# Redesigning a nanobody against a PhzF family protein

The binder covers a surface near the target's N-terminus, where a β-strand lies beside a helical stretch bearing both charged and hydrophobic side chains. The target is a PhzF family phenazine biosynthesis protein from the Terrabacteria group, and the sequence may represent one domain of it.

Target sequence: MTDIRVYHVDAFTTEKFGGNAAGVVLGGEFLTEDDMQSIAKELNLPESVFLLPAHDKKADYRVKYFTPTEEVNFCGHATVGLTWLLATELGLAKERSGVVLETKIGHVPVEWHEEKRQGR

Starting nanobody (VHH, 122 residues): QVQLVESGGGSAQPGGSLRLSCAVSGSGFDIVLMGWFRQAPGKQRELVARIYPADGRTNYADSVKGRFTISRDNGWNTVYLQSNSLKPEDSAVYYCNVVVWVGGGGILRKYWGQGTQVTVSS

Predicted structure:
Amino acid sequence: MTDIRVYHVDAFTTEKFGGNAAGVVLGGEFLTEDDMQSIAKELNLPESVFLLPAHDKKADYRVKYFTPTEEVNFCGHATVGLTWLLATELGLAKERSGVVLETKIGHVPVEWHEEKRQGR
Amino acid sequence: QVQLVESGGGSAQPGGSLRLSCAVSGSGFDIVLMGWFRQAPGKQRELVARIYPADGRTNYADSVKGRFTISRDNGWNTVYLQSNSLKPEDSAVYYCNVVVWVGGGGILRKYWGQGTQVTVSS
Repeated sequence: MTDIRVYHVDAFTTEKFGGNAAGVVLGGEFLTEDDMQSIAKELNLPESVFLLPAHDKKADYRVKYFTPTEEVNFCGHATVGLTWLLATELGLAKERSGVVLETKIGHVPVEWHEEKRQGR
Repeated sequence: QVQLVESGGGSAQPGGSLRLSCAVSGSGFDIVLMGWFRQAPGKQRELVARIYPADGRTNYADSVKGRFTISRDNGWNTVYLQSNSLKPEDSAVYYCNVVVWVGGGGILRKYWGQGTQVTVSS
């Protein structure tokens, strides 16, 4: 893949929009950690998460989290944004109830649930 | 559209030097990452050096640290790799690589040069 896709996703904590934005970066498997840090600095969002191929066959993906200035071990709101993107824009909710992410703090299962029983 | 033109390759004796150049041209893009990769026959392409426009940082593969220097001109149109103290294991095709924002954002696109051969006699 020649393109790296970058999404700005608002992580909601209430019914109204007011959460922190997170960067979600797909297709960056050739990027080094220093490359990812530089992209996160350019994005200048509170945190960005990079979706990478998993090393471990027990995980679906590997993820790394960056602020504009440093890597962090885990970021909940960026993970919420990533999970939303995987479930909705990438359609994984149609096929499965969640994924297992390989992170610096270990394997993290994440599941998506319908926020409401309002269909789609 | 982005075009990359590499030059400066060739043959060298062990301990010699070559300076590689990569001229970046085109419009409608902002450069995010610049660097050099190399590929020897039968091997995977490997990173040699990066330069990061946002803060000017550089990064090098362990095998070339202290011998190679990446730099750029003030306009960010040309990136250089000064390759000193060359060894036979440095023989490879060297590729310029840039990653750019295209259009109004949302897509980062990577571009590769055509490659320039560096041959260090054994």

Every structure and binding outcome here comes from computation, not from measurement. Residues are numbered sequentially along each chain, without an antibody numbering scheme.

At the start, the binder's CDR3 runs along the target strand, with G106, L108 and K110 making backbone hydrogen bonds to target V6, I4 and T2. In CDR2, binder R50, D55 and R57 form salt bridges with target D35, K41 and D34. Each variant is built on the best design so far, called the template, and its replacements carry forward only if it improves on that design.

## 1. D55H

Applied to the template, D55H is predicted to disfavor binding. Binder D55 pairs with target K41, whereas the histidine variant cannot be placed reliably on the target. Histidine removes a negative charge and adds a ring that may fit poorly, but without a dependable structure the cause stays open.

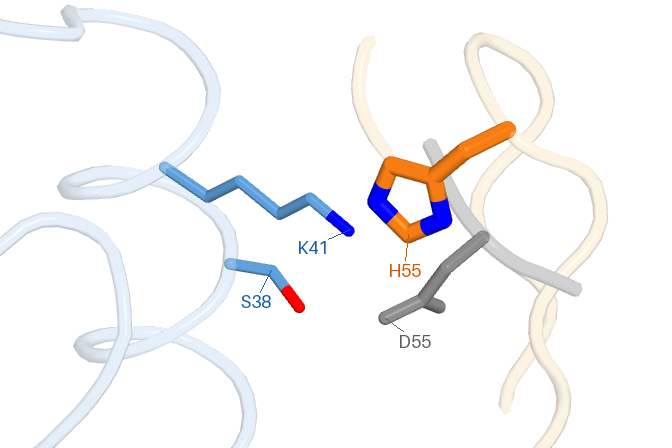
D55H near target S38 and K41, with the old side chain gray, the new one orange and target residues blue. Throughout, dashed lines are the polar contacts of just the one model drawn; some don't hold up in repeat predictions, and the text doesn't count them.

## 2. I107E

I107E appears inconsequential for predicted binding. Binder I107 rests against target D3, while the glutamate finds no steady partner. Binder F37 and R45 gain contact with target F30, and the losses include the D55 salt bridge and the G106 backbone bond. These shifts may offset one another. The template keeps I107.

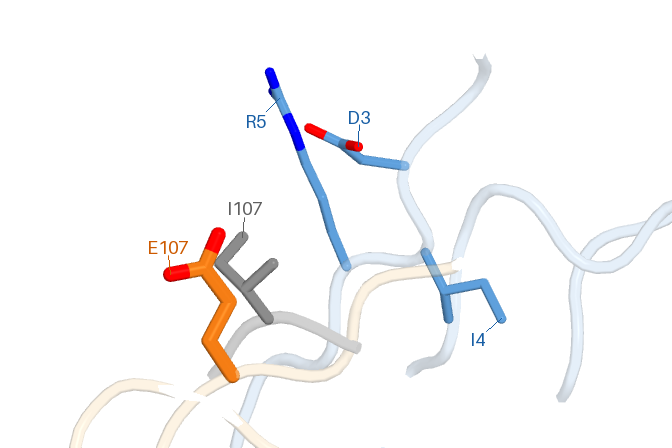
I107E beside target D3, I4 and R5.

## 3. L108Y

Under L108Y, the modelled interface becomes weaker. Binder L108 bonds to the backbone of target I4 and settles its side chain among target I4, V6 and I39. The tyrosine variant has no trustworthy bound arrangement, which suggests that this hydrophobic site between strand and helix is ill suited to a larger ring with a polar tip.

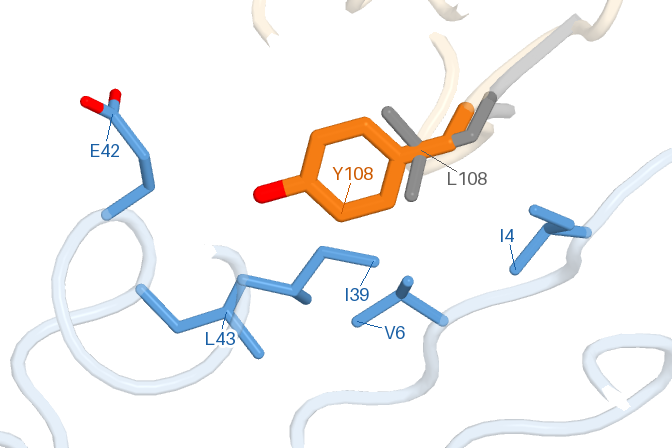
L108Y among target I4, V6, I39, E42 and L43.

## 4. G106D

Next to the template, the G106D variant is predicted to bind equally well. Aspartate keeps glycine's backbone hydrogen bond to target V6, and binder K110 adds a bond to the backbone of target F30. Position 106 probably tolerates the side chain because its contact runs through the main chain. G106D is not adopted.

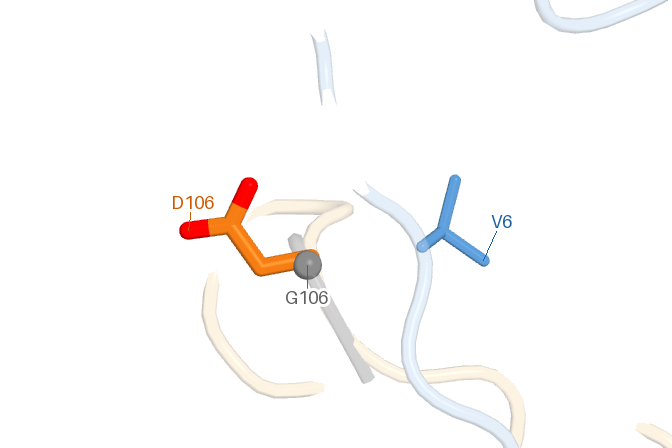
G106D opposite target V6.

## 5. L33N, W101V and K110L

With L33N, W101V and K110L together, the binder is expected to end up binding worse. In the template, binder L33 meets target D35, W101 covers target V6 and L43, and K110 lies against target F30. The variant's placement is too uncertain to read new contacts. Shrinking W101 may remove useful hydrophobic cover, but this variant cannot assign the loss to any one replacement.

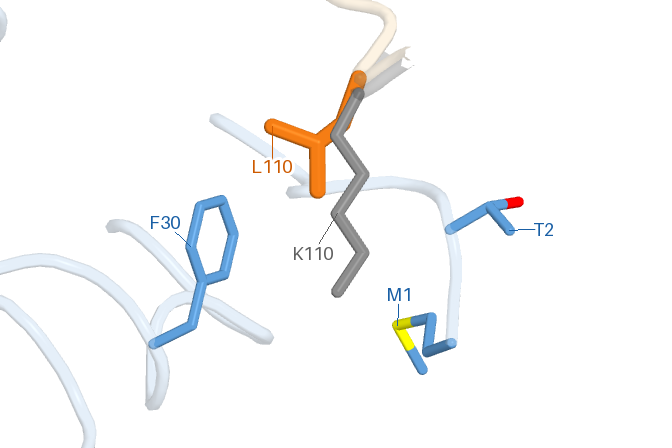
K110L near target M1, T2 and F30, with the variant superimposed on the earlier design's pose.

## 6. K110L

The sequence containing K110L alone is predicted to bind much more tightly, and it becomes the template. Leucine preserves the backbone bond to target T2, while its side chain contacts target I4 in place of F30. Binder W112 now meets F30 and W101 reaches target I39, although L108 loses its side-chain contact with I4 and D55 loses its salt bridge.

An uncharged, branched side chain plausibly suits this hydrophobic patch better than lysine does. The setback in variant 5 therefore seems to involve L33N, W101V or both.

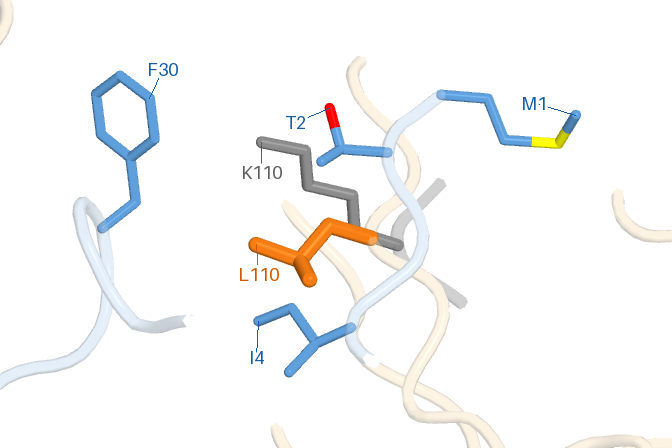
K110L with target M1, T2, I4 and F30.

## 7. A54I, G103L and G106N

Applied to the new template, A54I, G103L and G106N disfavor computed binding. Binder I54 gains contact with target K41 and E42, L103 finds no lasting partner, and N106 retains the backbone bond to target V6. The D55 salt bridge returns, but binder W101 leaves target I39. That loss may outweigh the additions, though the individual effects cannot be separated.

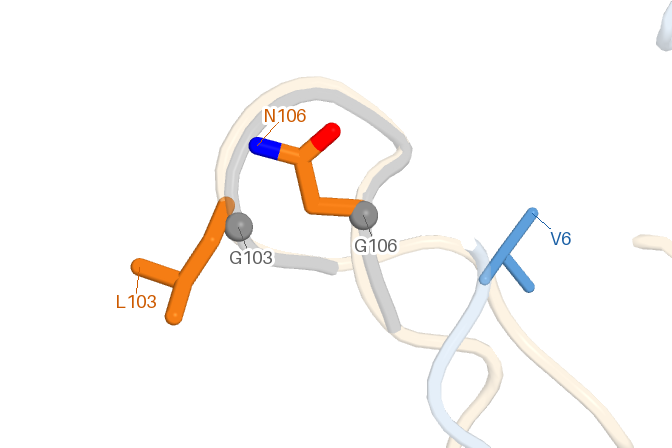
G106N and G103L with target V6.

## 8. Y52L, R57V and G106K

Together, Y52L, R57V and G106K appear detrimental to predicted binding. Binder Y52 spreads over target D34, D35 and S38 and hydrogen-bonds to D35, whereas leucine reaches only S38. Binder R57 merely grazes S38 in this template, and valine makes no steady contact. K106 keeps the backbone bond. Losing the tyrosine's ring and hydroxyl is a plausible cause, but it is not tested alone.

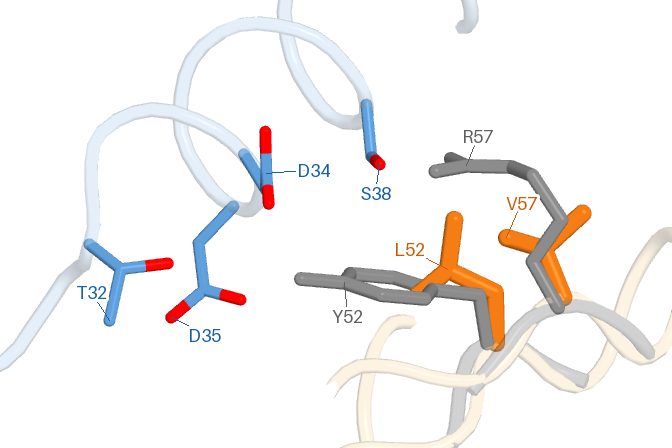
Y52L and R57V facing target T32, D34, D35 and S38.

## 9. R50K

Under R50K, the interface is predicted to become much weaker. Lysine still forms a salt bridge with target D35 but lacks arginine's close packing against it. Binder W112 also loses target F30, while I107 and L108 gain contacts along the target strand. Positive charge alone seems insufficient here, and the broad, flat guanidinium group of arginine may provide the better fit.

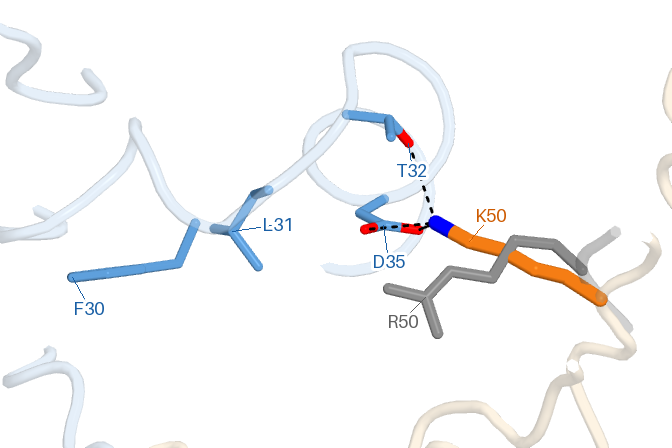
R50K near target F30, L31, T32 and D35.

## 10. L33K

Next to the template, the L33K variant binds far worse in the model. Binder L33 lies against target D35, so a lysine might seem a natural partner, yet no reliable complex emerges. Binder R50 already pairs with D35, and another long, positive side chain could crowd or repel it.

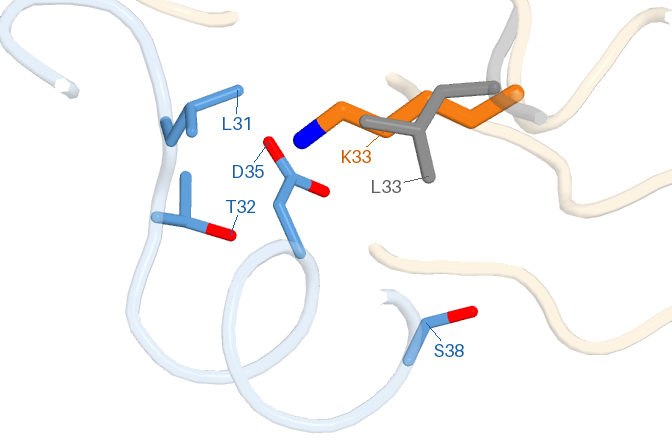
L33K near target L31, T32, D35 and S38, with the variant overlaid on the earlier design's pose.

## 11. G105M, I107Y and R109H

As for G105M, I107Y and R109H, the binder ends up with far poorer predicted binding. Binder R109 contacts target M1 and forms a salt bridge with target D3, but histidine only brushes D3. Neither M105 nor Y107 holds a steady contact, and binder G106 loses its backbone bond to target V6. The combination appears to loosen the strand pairing, with each replacement's share unknown.

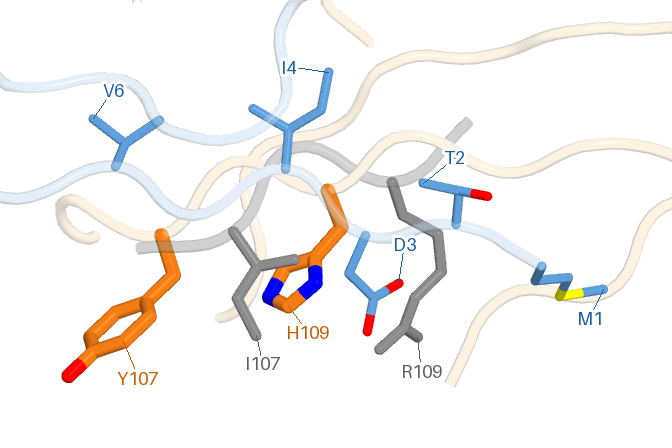
R109H and I107Y along target M1, T2, D3, I4 and V6.

## 12. D55S, G105N and G106Y

The sequence containing D55S, G105N and G106Y is expected to bind about as tightly as the template, which stays in place. Serine gives up the faint contact of binder D55 with target K41. N105 meets target L43, and Y106 reaches target H8 while keeping the backbone bond to V6. The extra contacts bring no net gain in this combination.

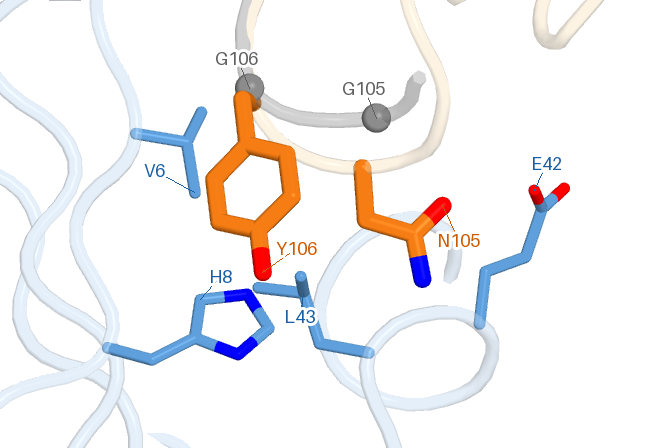
G106Y and G105N with target V6, H8, E42 and L43.

## 13. L33A, T58I and G106N

Applied to the template, L33A, T58I and G106N strongly favor predicted binding, and all three carry forward. Binder A33 only skims target D35, position 58 has no steady target contact before or after, and N106 keeps the backbone bond to target V6. Elsewhere, binder F37 meets target T32, D55 regains its salt bridge, and R57 bonds to the backbone of target D34. Binder R50 and W112 lose their packing against target D35 and F30.

A smaller residue at 33 may let CDR2 settle differently against the helix. However, no replacement is isolated, and their own contacts do not explain the gain.

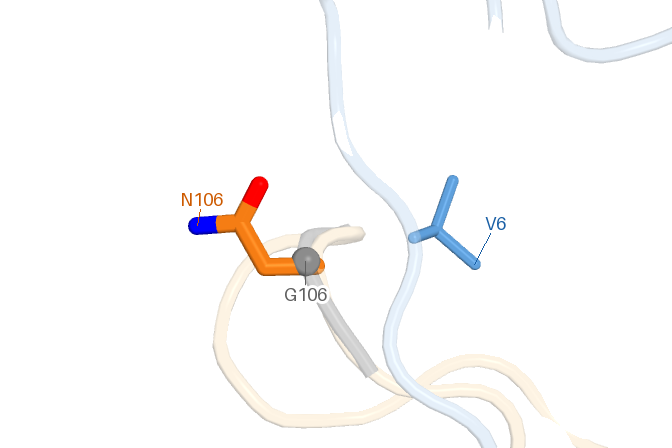
G106N beside target V6.

## 14. R57N

R57N appears inconsequential for computed binding. In the current template, binder R57 engages target D34 through packing, a salt bridge and a bond to its backbone, and it also hydrogen-bonds to target S38. Asparagine keeps none of these, so the contacts do not explain the tolerance. R57 stays in the template.

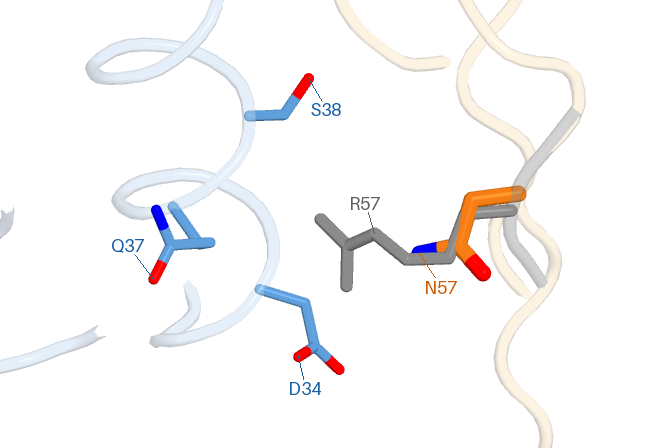
R57N near target D34, Q37 and S38.

## 15. Y52W

Under Y52W, the modelled interface weakens. Tryptophan still covers target D34, D35 and S38 and hydrogen-bonds to D35, but it lacks tyrosine's bond to the D35 backbone. Contacts form around target F30 and L31, while binder D55 loses its salt bridge and L108 its packing against target I4. The larger ring may shift the binder into a less favorable fit.

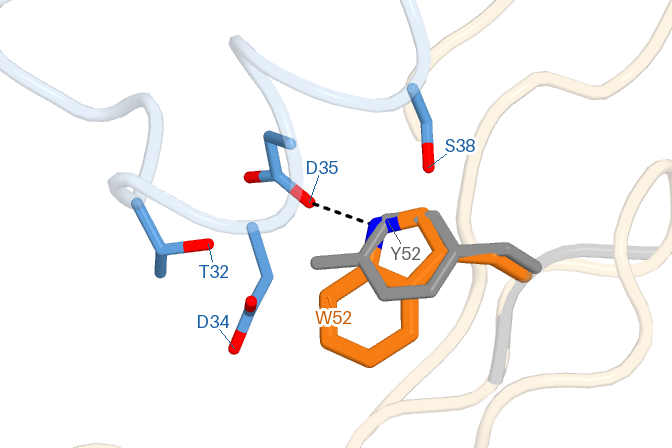
Y52W facing target T32, D34, D35 and S38.

## 16. Y111I

Next to the template, the Y111I variant is predicted to bind about equally well, and it is not adopted. Binder Y111 leans on target M1, which isoleucine scarcely reaches. Binder L110 gains target L31 as L108 loses its packing against target I4. The aromatic contact with M1 seems either minor or readily compensated.

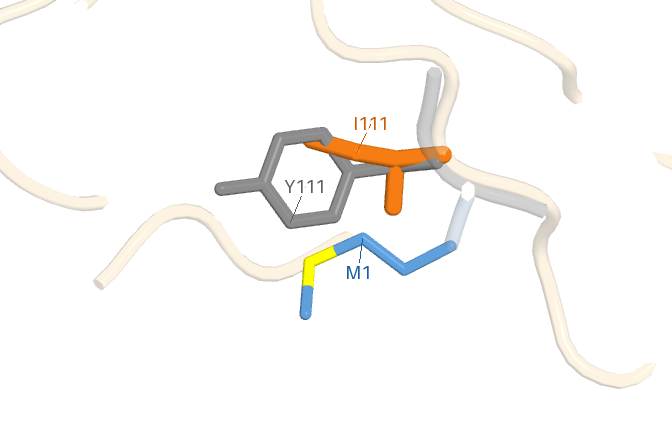
Y111I beside target M1.

## 17. R109K

With R109K, the binder is expected to end up binding worse. Lysine keeps both the packing and the salt bridge with target D3 but loses arginine's contact with target M1, while binder V99 gains target L31. As at position 50, arginine's reach and shape may matter in addition to its charge.

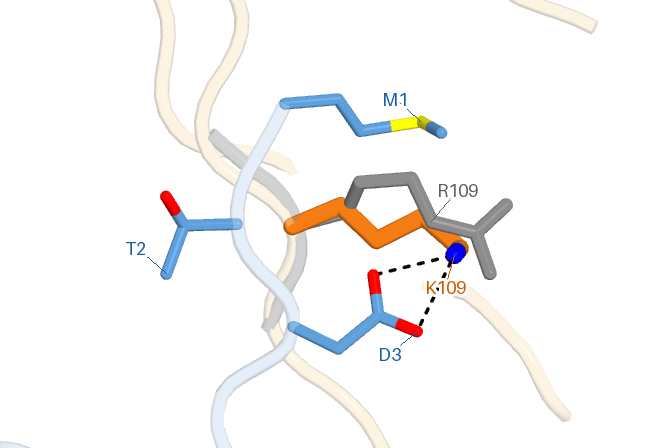
R109K with target M1, T2 and D3.

## The final design

The best design is variant 13, which carries L33A, T58I, G106N and K110L. It is predicted to bind far better than the starting nanobody, and its interface is modelled with confidence.

Final sequence: QVQLVESGGGSAQPGGSLRLSCAVSGSGFDIVAMGWFRQAPGKQRELVARIYPADGRINYADSVKGRFTISRDNGWNTVYLQSNSLKPEDSAVYYCNVVVWVGGGNILRLYWGQGTQVTVSS

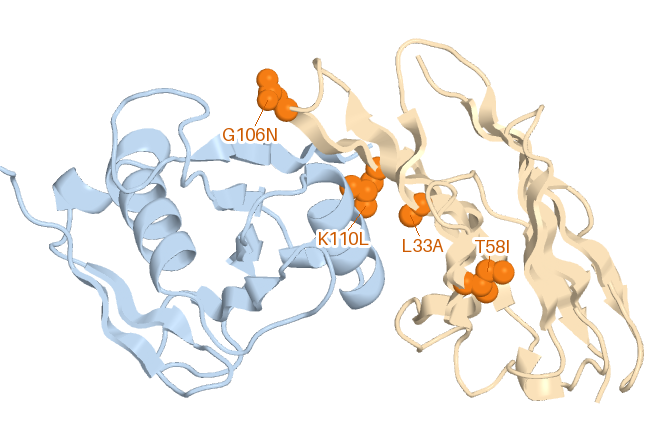
The whole final complex, with the target pale blue, the binder pale orange and side chains that differ from the start as orange spheres.

## What this target wants from a binder

Along the target strand, the predictions favor a CDR3 that pairs its backbone at 106, 108 and 110 with target V6, I4 and T2. They favor leucine at binder 108 and 110, facing the hydrophobic patch of target I4, V6, F30 and I39, with W101 alongside covering V6, I39 and L43. K110L is the only replacement that improves predicted binding when tested alone.

Against the target's acidic residues, the predictions favor arginine at binder 50 and 109, facing D35 and D3, and tyrosine at 52 on the helix. Alanine at 33 is favored in combination with I58 and N106. Binder positions 57, 106, 107 and 111 each accept at least one replacement with little predicted effect.

The models argue against lysine at binder 33, 50, 109 or 110, histidine at 55, tyrosine at 108 and tryptophan at 52. Side-chain shape appears to matter on this surface even when charge or aromatic character is preserved.